The target is a sulphate transporter/antisigma-factor antagonist from Modestobacter: MAVTCPVGPGGRPTGAEPVPRLLTDPVDASGPRTSQVTVGRQLVAGRAAEIHSVVDEALRTDPAVLRLRLHEVELFDAAGVGLLLRLQAQARRQGTDLVCSGPPRRLVAVLHRTGAVHLLTVVA

The starting binder is a nanobody (VHH) of 116 residues: QVQLQESGGGLVQAGGSLRLSCVASGRFSPDELNVWFRQAPGKERKFVAAIFGAMTLDAESVKGRFTISRDNAKNTVHLQMNSLKPEDTAVYYCHSFTFNGLGDYWGKGTQVTVSS

In silico complex, binder last:
């Protein structure tokens, strides 16, 4: 008997936290070629490299549109907002339209306060 | 701490041009967002133009007439304002936000008055 269970109440492993990930299933073939990335819970400095890596993968197929899904974001900081602008610049350089979808209201407010909203495409 | 100083405002006739400058006391960072806002008396502050790296965007009301640019060697952001109209009359504010170090800096503003 050598193993204590690391699982908290309810038995669910802690590895279920939403992480940055590429959507692997085709969504709809009727529109422009679209890649989708879900950012996960944290849009922060500590996650920037991981998020960037997933976006690089999504951009490798040269999509017409990259949808960056922000609906799972619960934590963000100024570096995370700056990352959105850098990803926009990257997508623009290869002719891909970046669309930020579903940001929480607090993130929308910061995008307006900083002026970053004007350099991004933000949808519900 | 970064301080911003606007200059280049003044009185100009409709159809004329002005070039606003915003000089920073420190060097702009590579991932710095620079924005021009304007505020007419009794009105809300409104977005005019933004620059981040090579990306720029102008408000629809000034598109084709105003151009934002940045000279990193001189730590200066410019707003070239052409074909000025009386409705462009406002105090113009330079804003800088750095995403590395959480800086949020405002200039004191420069008055632009466009007479008909």

The site is mostly helical and spans two stretches of the target, Phe76 to Arg92 and Val110 to Leu119. It mixes small residues (Ala78, Gly82, Gly115, Ala116) with larger hydrophobic ones (Val81, Leu85, Leu119) and arginines (Arg86, Arg92, Arg113). Numbering runs sequentially along each chain, not by an antibody scheme. Every structure and outcome here reflects a computer model's view of the interface, and none comes from the lab.

## Candidate 1: positions 33, 50 and 57

Basically, swapping Leu33 to Ser, Ala50 to Tyr and Leu57 to Thr pushes predicted binding sharply downward. In the starting binder, Leu33 rests on target Gly115 and Ala116, Ala50 on target Leu119, and Leu57 on target His118. The candidate has no reliable placement. Lost hydrophobic surface or crowding by the tyrosine could be responsible. The starting binder remains the working design.

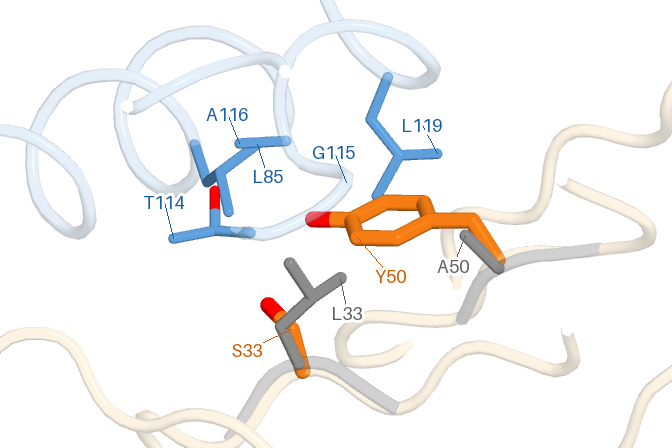
Leu33 to Ser and Ala50 to Tyr are overlaid on the earlier pose, with old side chains gray, new ones orange and target residues, including Gly115, Ala116 and Leu119, blue. Dashes in these pictures mark polar contacts in a single prediction; only those that persist from model to model count as bonds in the text.

## Candidate 2: positions 33 and 97

Swapping Leu33 to Asn and Phe97 to Leu makes predicted binding much weaker. Binder Phe97 normally lies against target Ala78 and Thr114, next to the stretch that Leu33 covers. A polar amide and a smaller side chain may cover this patch poorly, though the new complex is too uncertain to show it.

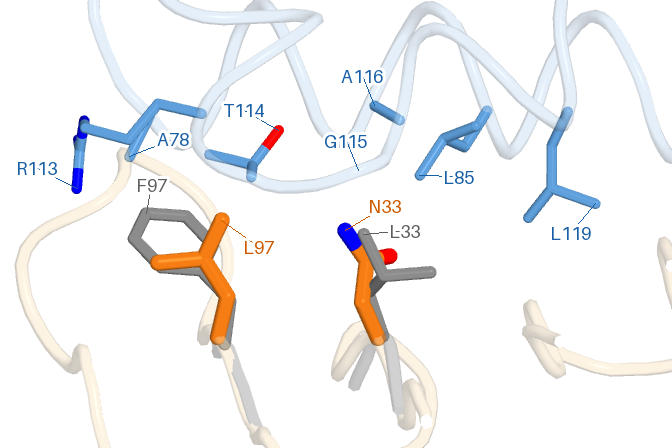
Leu33 to Asn and Phe97 to Leu are overlaid on the earlier pose near target Ala78, Thr114 and Ala116.

## Candidate 3: positions 33, 35 and 99

Were the binder to take on Leu33 to Ile, Val35 to Ala and Phe99 to Leu, the predicted result would be a large loss of binding. Binder Val35 only grazes the target, while Phe99 spreads over target Ala78, Val81, Gly82 and Leu85. All the replacements are hydrophobic, yet no dependable pose emerges, which suggests that shape matters as well.

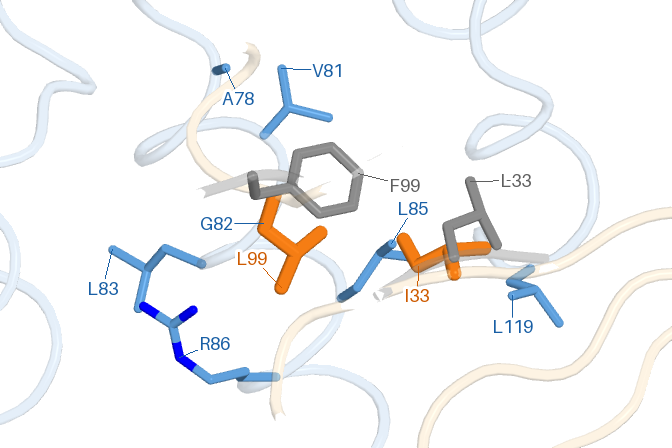
Phe99 to Leu and Leu33 to Ile are overlaid on the earlier pose near target Val81, Gly82 and Leu85.

## Candidate 4: positions 52, 97 and 102

With Phe52 to Thr, Phe97 to Arg and Leu102 to Phe installed, the nanobody is expected to prove a far inferior binder. Beforehand, Phe52 leans on target Leu85 and Arg86, and Leu102 on target Ala78. The new contacts cannot be read reliably. Losing the ring at 52 or bringing a charge against a mostly nonpolar patch at 97 could each be costly.

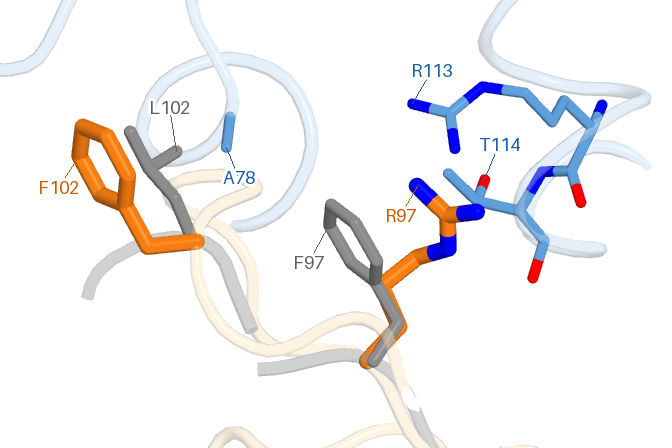
Phe97 to Arg and Leu102 to Phe are overlaid on the earlier pose near target Ala78, Arg113 and Thr114.

## Candidate 5: position 102

Swapping Leu102 to Trp pushes predicted binding upward. Where leucine reaches only target Ala78, tryptophan also meets Phe76, Asp77, Val81 and Val110. Its broad indole ring probably helps by burying surface that leucine leaves open. Nearby, binder Phe99 gains a backbone-to-backbone hydrogen bond with target Ala79, and binder Phe97 loses touch with target Ala78. Trp102 enters the working design.

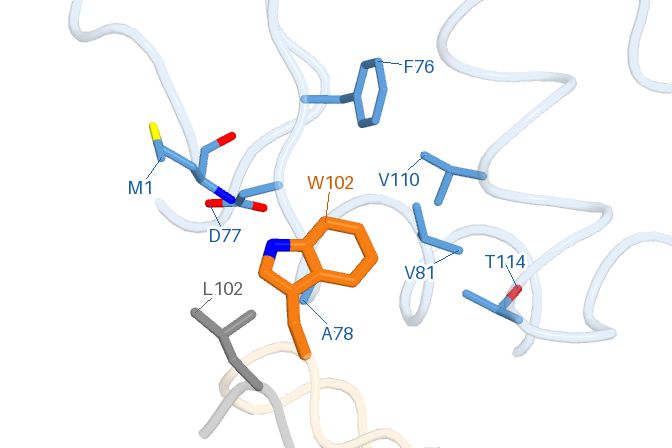
Leu102 to Trp is shown with target Phe76, Asp77, Ala78, Val81 and Val110.

## Candidate 6: positions 33, 52 and 99

Swapping Leu33 to Asp, Phe52 to Val and Phe99 to Trp makes modelled binding far weaker, with no trustworthy pose. The aspartate would face target Gly115 and Ala116, which offer no countercharge. Valine would cover less of target Leu85, and tryptophan might crowd the target helix around Gly82. Any of these could explain the loss.

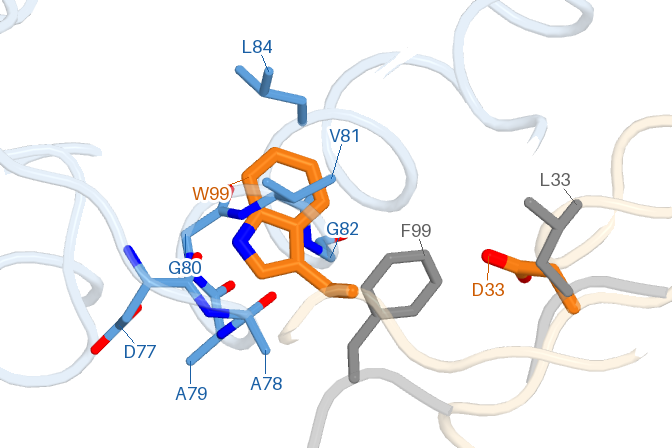
Phe99 to Trp and Leu33 to Asp are overlaid on the earlier pose near target Ala78, Ala79, Val81 and Gly82.

## Candidate 7: position 33

Were the binder to take on Leu33 to Tyr, the computed result would be a severe loss of binding. This swap alone is enough to leave the binder's placement uncertain. Leucine sits against target Gly115 and Ala116, where the surface is mostly backbone, so a longer, rigid ring with a polar tip probably fits poorly.

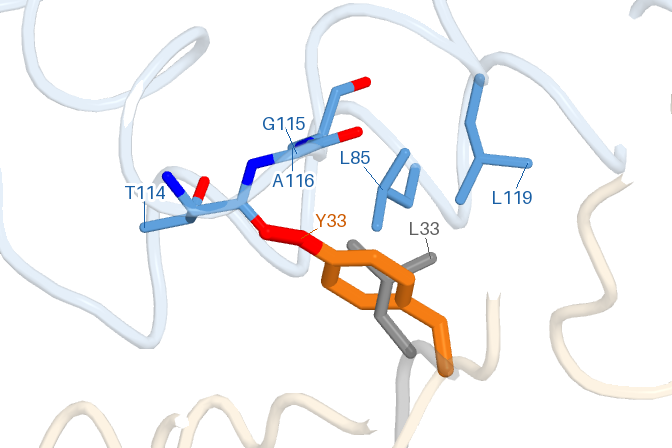
Leu33 to Tyr is shown with target Leu85, Thr114, Gly115, Ala116 and Leu119.

## Candidate 8: positions 35, 52 and 101

With Val35 to Ile, Phe52 to Ile and Gly101 to Val installed, the nanobody is predicted to be a much poorer binder. Ile35 settles against target Gly115, but Ile52 keeps only target Leu85 and gives up Arg86. Val101 loses the glycine's faint contact with target Ala78. Reduced coverage at 52 or a more constrained CDR3 backbone may be to blame.

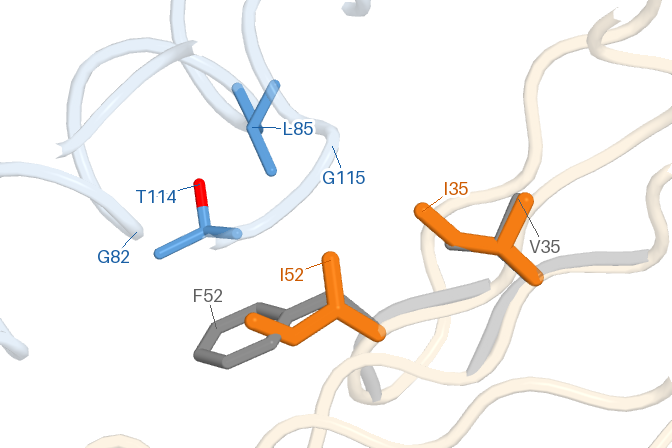
Phe52 to Ile and Val35 to Ile are shown near target Leu85, Thr114 and Gly115, with the old binder overlaid on the new pose.

## Candidate 9: positions 52, 97 and 99

Basically, swapping Phe52 to Tyr, Phe97 to Met and Phe99 to Tyr pushes predicted binding downward. Each new side chain touches the same target residues as before, but the backbone hydrogen bond from binder position 99 to target Ala79 disappears. That loss may contribute, as may the cost of bringing unpaired hydroxyls into the interface.

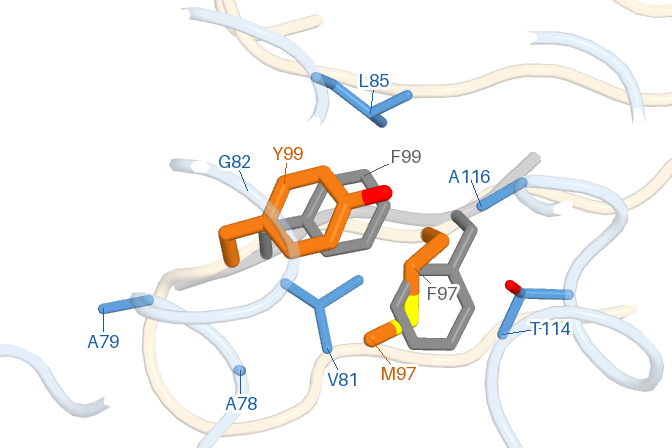
Phe99 to Tyr and Phe97 to Met are shown with target Ala78, Ala79, Gly82 and Thr114.

## Candidate 10: positions 50 and 102

Swapping Ala50 to Met and Trp102 to His makes computed binding much weaker, and the model cannot place the binder with confidence. Histidine is smaller and more polar than the indole that spans target Phe76 to Ala78, Val81 and Val110. Methionine may also be too long where alanine already reaches target Leu119. The two effects cannot be separated.

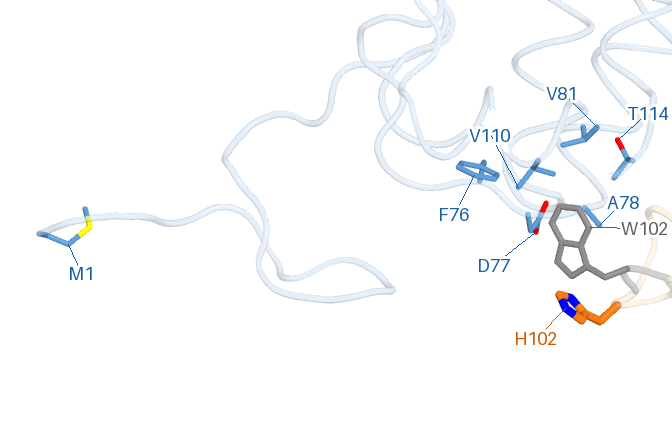
Trp102 to His is shown with target Phe76, Asp77, Ala78, Val81 and Val110.

## Candidate 11: positions 99 and 104

Were the binder to take on Phe99 to Thr and Asp104 to Glu, the predicted result would be an improvement in binding. Thr99 covers less than the ring does, but keeps the contact with target Gly82 and the backbone bond to Ala79. Binder Asp104, paired with target Arg113 at the start, has no stable partner by this stage. Glu104 restores that salt bridge, plausibly through its longer reach.

Elsewhere, binder Met55 gains target Leu85, binder Phe97 takes over target Val81 from Trp102, and binder Leu33 leaves target Gly115. Neither swap can be credited alone, and both join the working design.

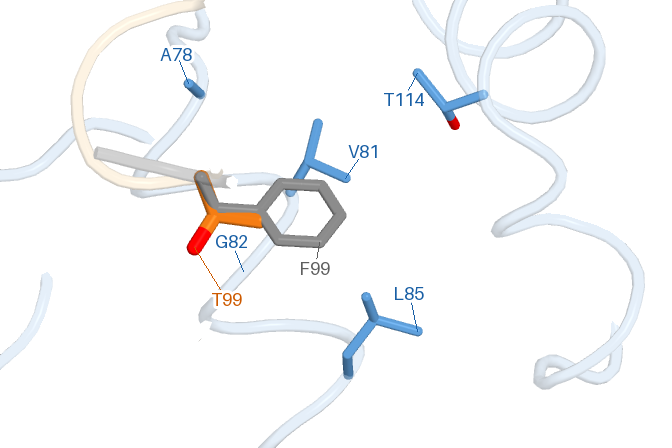
Phe99 to Thr is shown with target Ala78, Val81, Gly82 and Leu85.

## Candidate 12: positions 52, 102 and 104

With Phe52 to Asp, Trp102 to Glu and Glu104 to Arg installed, the nanobody is expected to bind far less well. No credible pose results, but the old contacts suggest why. Acids replace aromatic rings that cover the target, one of them beside target Asp77, and the salt bridge to target Arg113 gives way to like charges.

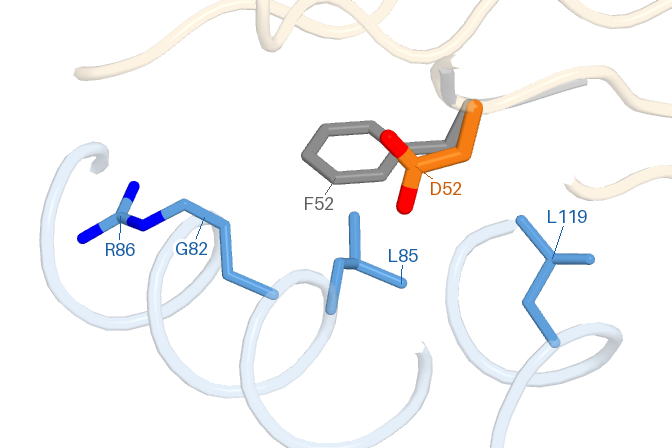
Phe52 to Asp is overlaid on the earlier pose near target Gly82, Leu85 and Arg86.

## Candidate 13: position 34

Swapping Asn34 to Leu leaves predicted binding basically where it is. Neither side chain makes lasting contact with the target, which probably explains why the change in polarity matters so little. The working design keeps Asn34.

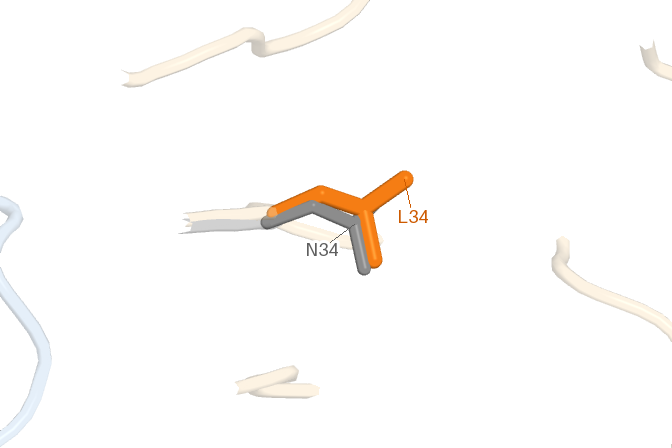
Asn34 to Leu is shown with no target residue near enough to draw.

## Candidate 14: positions 33, 97 and 100

Swapping Leu33 to Val, Phe97 to Met and Asn100 to Leu makes predicted binding far weaker. In the working design, Leu33 now nestles against target Leu85, Thr114 and Ala116, and Phe97 against target Ala78, Val81 and Thr114. Binder Asn100 has no regular partner. A shorter side chain at 33 and a flexible one at 97 may loosen the fit around target Thr114, although the new pose is too doubtful to confirm this.

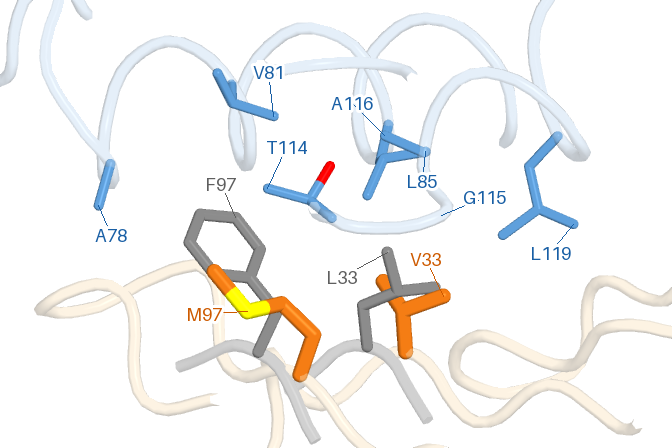
Leu33 to Val and Phe97 to Met are shown with target Ala78, Val81, Leu85, Thr114 and Ala116.

## Candidate 15: positions 28 and 55

Were the binder to take on Phe28 to Ile and Met55 to Leu, the modelled result would be essentially no change in binding. Position 28 engages the target in neither form. Leu55 keeps methionine's contacts with target Gln88, Ala89, Arg92 and Leu119 but drops Leu85, while binder Leu33 regains target Gly115. Leucine appears to be an adequate substitute, but neither swap is kept at this step.

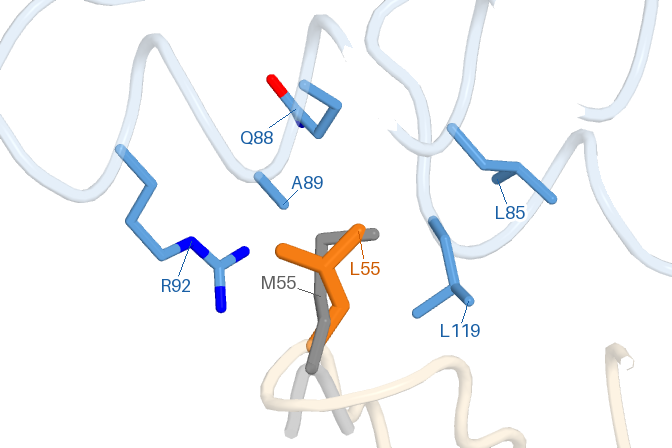
Met55 to Leu is shown with target Leu85, Gln88, Ala89, Arg92 and Leu119.

## Candidate 16: position 55

With Met55 to Tyr installed, the nanobody is predicted to prove a roughly equivalent binder. Tyrosine forms hydrogen bonds to target Gln88 and the backbone of Leu119, but no longer touches Leu85 or Ala89. Binder Leu33 picks up target Gly115, and binder Leu57 slips off target His118. The gains and losses seem to cancel, and the working design keeps Met55.

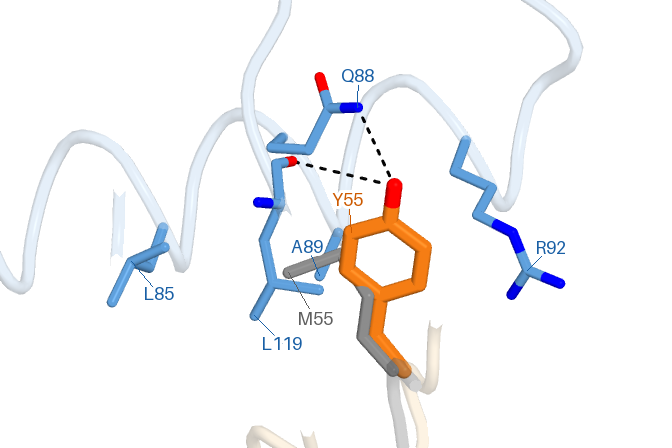
Met55 to Tyr is shown with target Leu85, Gln88, Ala89, Arg92 and Leu119.

## Candidate 17: positions 55, 57 and 100

Swapping Met55 to Leu, Leu57 to Asn and Asn100 to Val pushes predicted binding upward. Leu55 sits as it does in candidate 15, and position 100 still has no consistent target contact. Asn57 exchanges leucine's packing against target His118 for a hydrogen bond to that residue's backbone. This bond is a plausible source of the gain, though the swap is not tested alone. All three are carried forward.

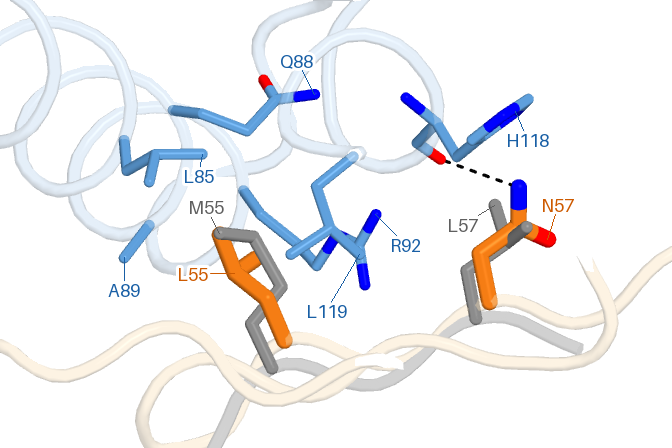
Met55 to Leu and Leu57 to Asn are shown with target Gln88, Arg92, His118 and Leu119.

## The final design

Candidate 17 is the best overall, with a confidently modelled interface and much better predicted binding than the start. It carries Met55 to Leu, Leu57 to Asn, Phe99 to Thr, Asn100 to Val, Leu102 to Trp and Asp104 to Glu.

Its sequence is: QVQLQESGGGLVQAGGSLRLSCVASGRFSPDELNVWFRQAPGKERKFVAAIFGALTNDAESVKGRFTISRDNAKNTVHLQMNSLKPEDTAVYYCHSFTTVGWGEYWGKGTQVTVSS

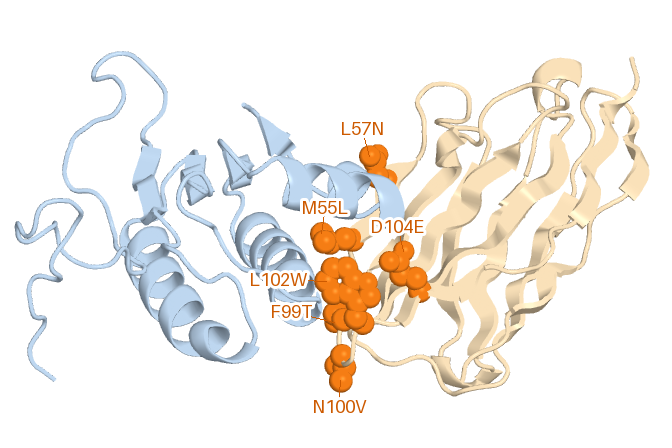
The final complex has the target in pale blue and the binder in pale orange, with side chains that differ from the start as orange spheres.

## What this target wants

The predictions favor closely fitted hydrophobic side chains, supported by polar contacts. Single swaps give the clearest evidence: binder position 102 benefits from tryptophan against target Phe76, Asp77, Ala78 and Val110, and position 33 strongly prefers leucine to tyrosine. Every candidate that replaces binder Leu33, Ala50, Phe52 or Phe97 fares worse, although mostly alongside other swaps. That argues for a small residue at 50, facing target Leu119, and phenyl rings at 52 and 97, over target Leu85 and Thr114 respectively.

The favored polar contacts, supported by combined swaps, link binder Glu104 to target Arg113, Asn57 to the backbone of target His118, and the backbone of Thr99 to that of target Ala79. Binder position 55 accepts methionine, leucine or tyrosine, and positions 28, 34 and 100 show little direct involvement. The predictions argue against putting charges on the hydrophobic positions, shrinking the rings at 52, 97 or 102, and facing target Arg113 with another positive charge.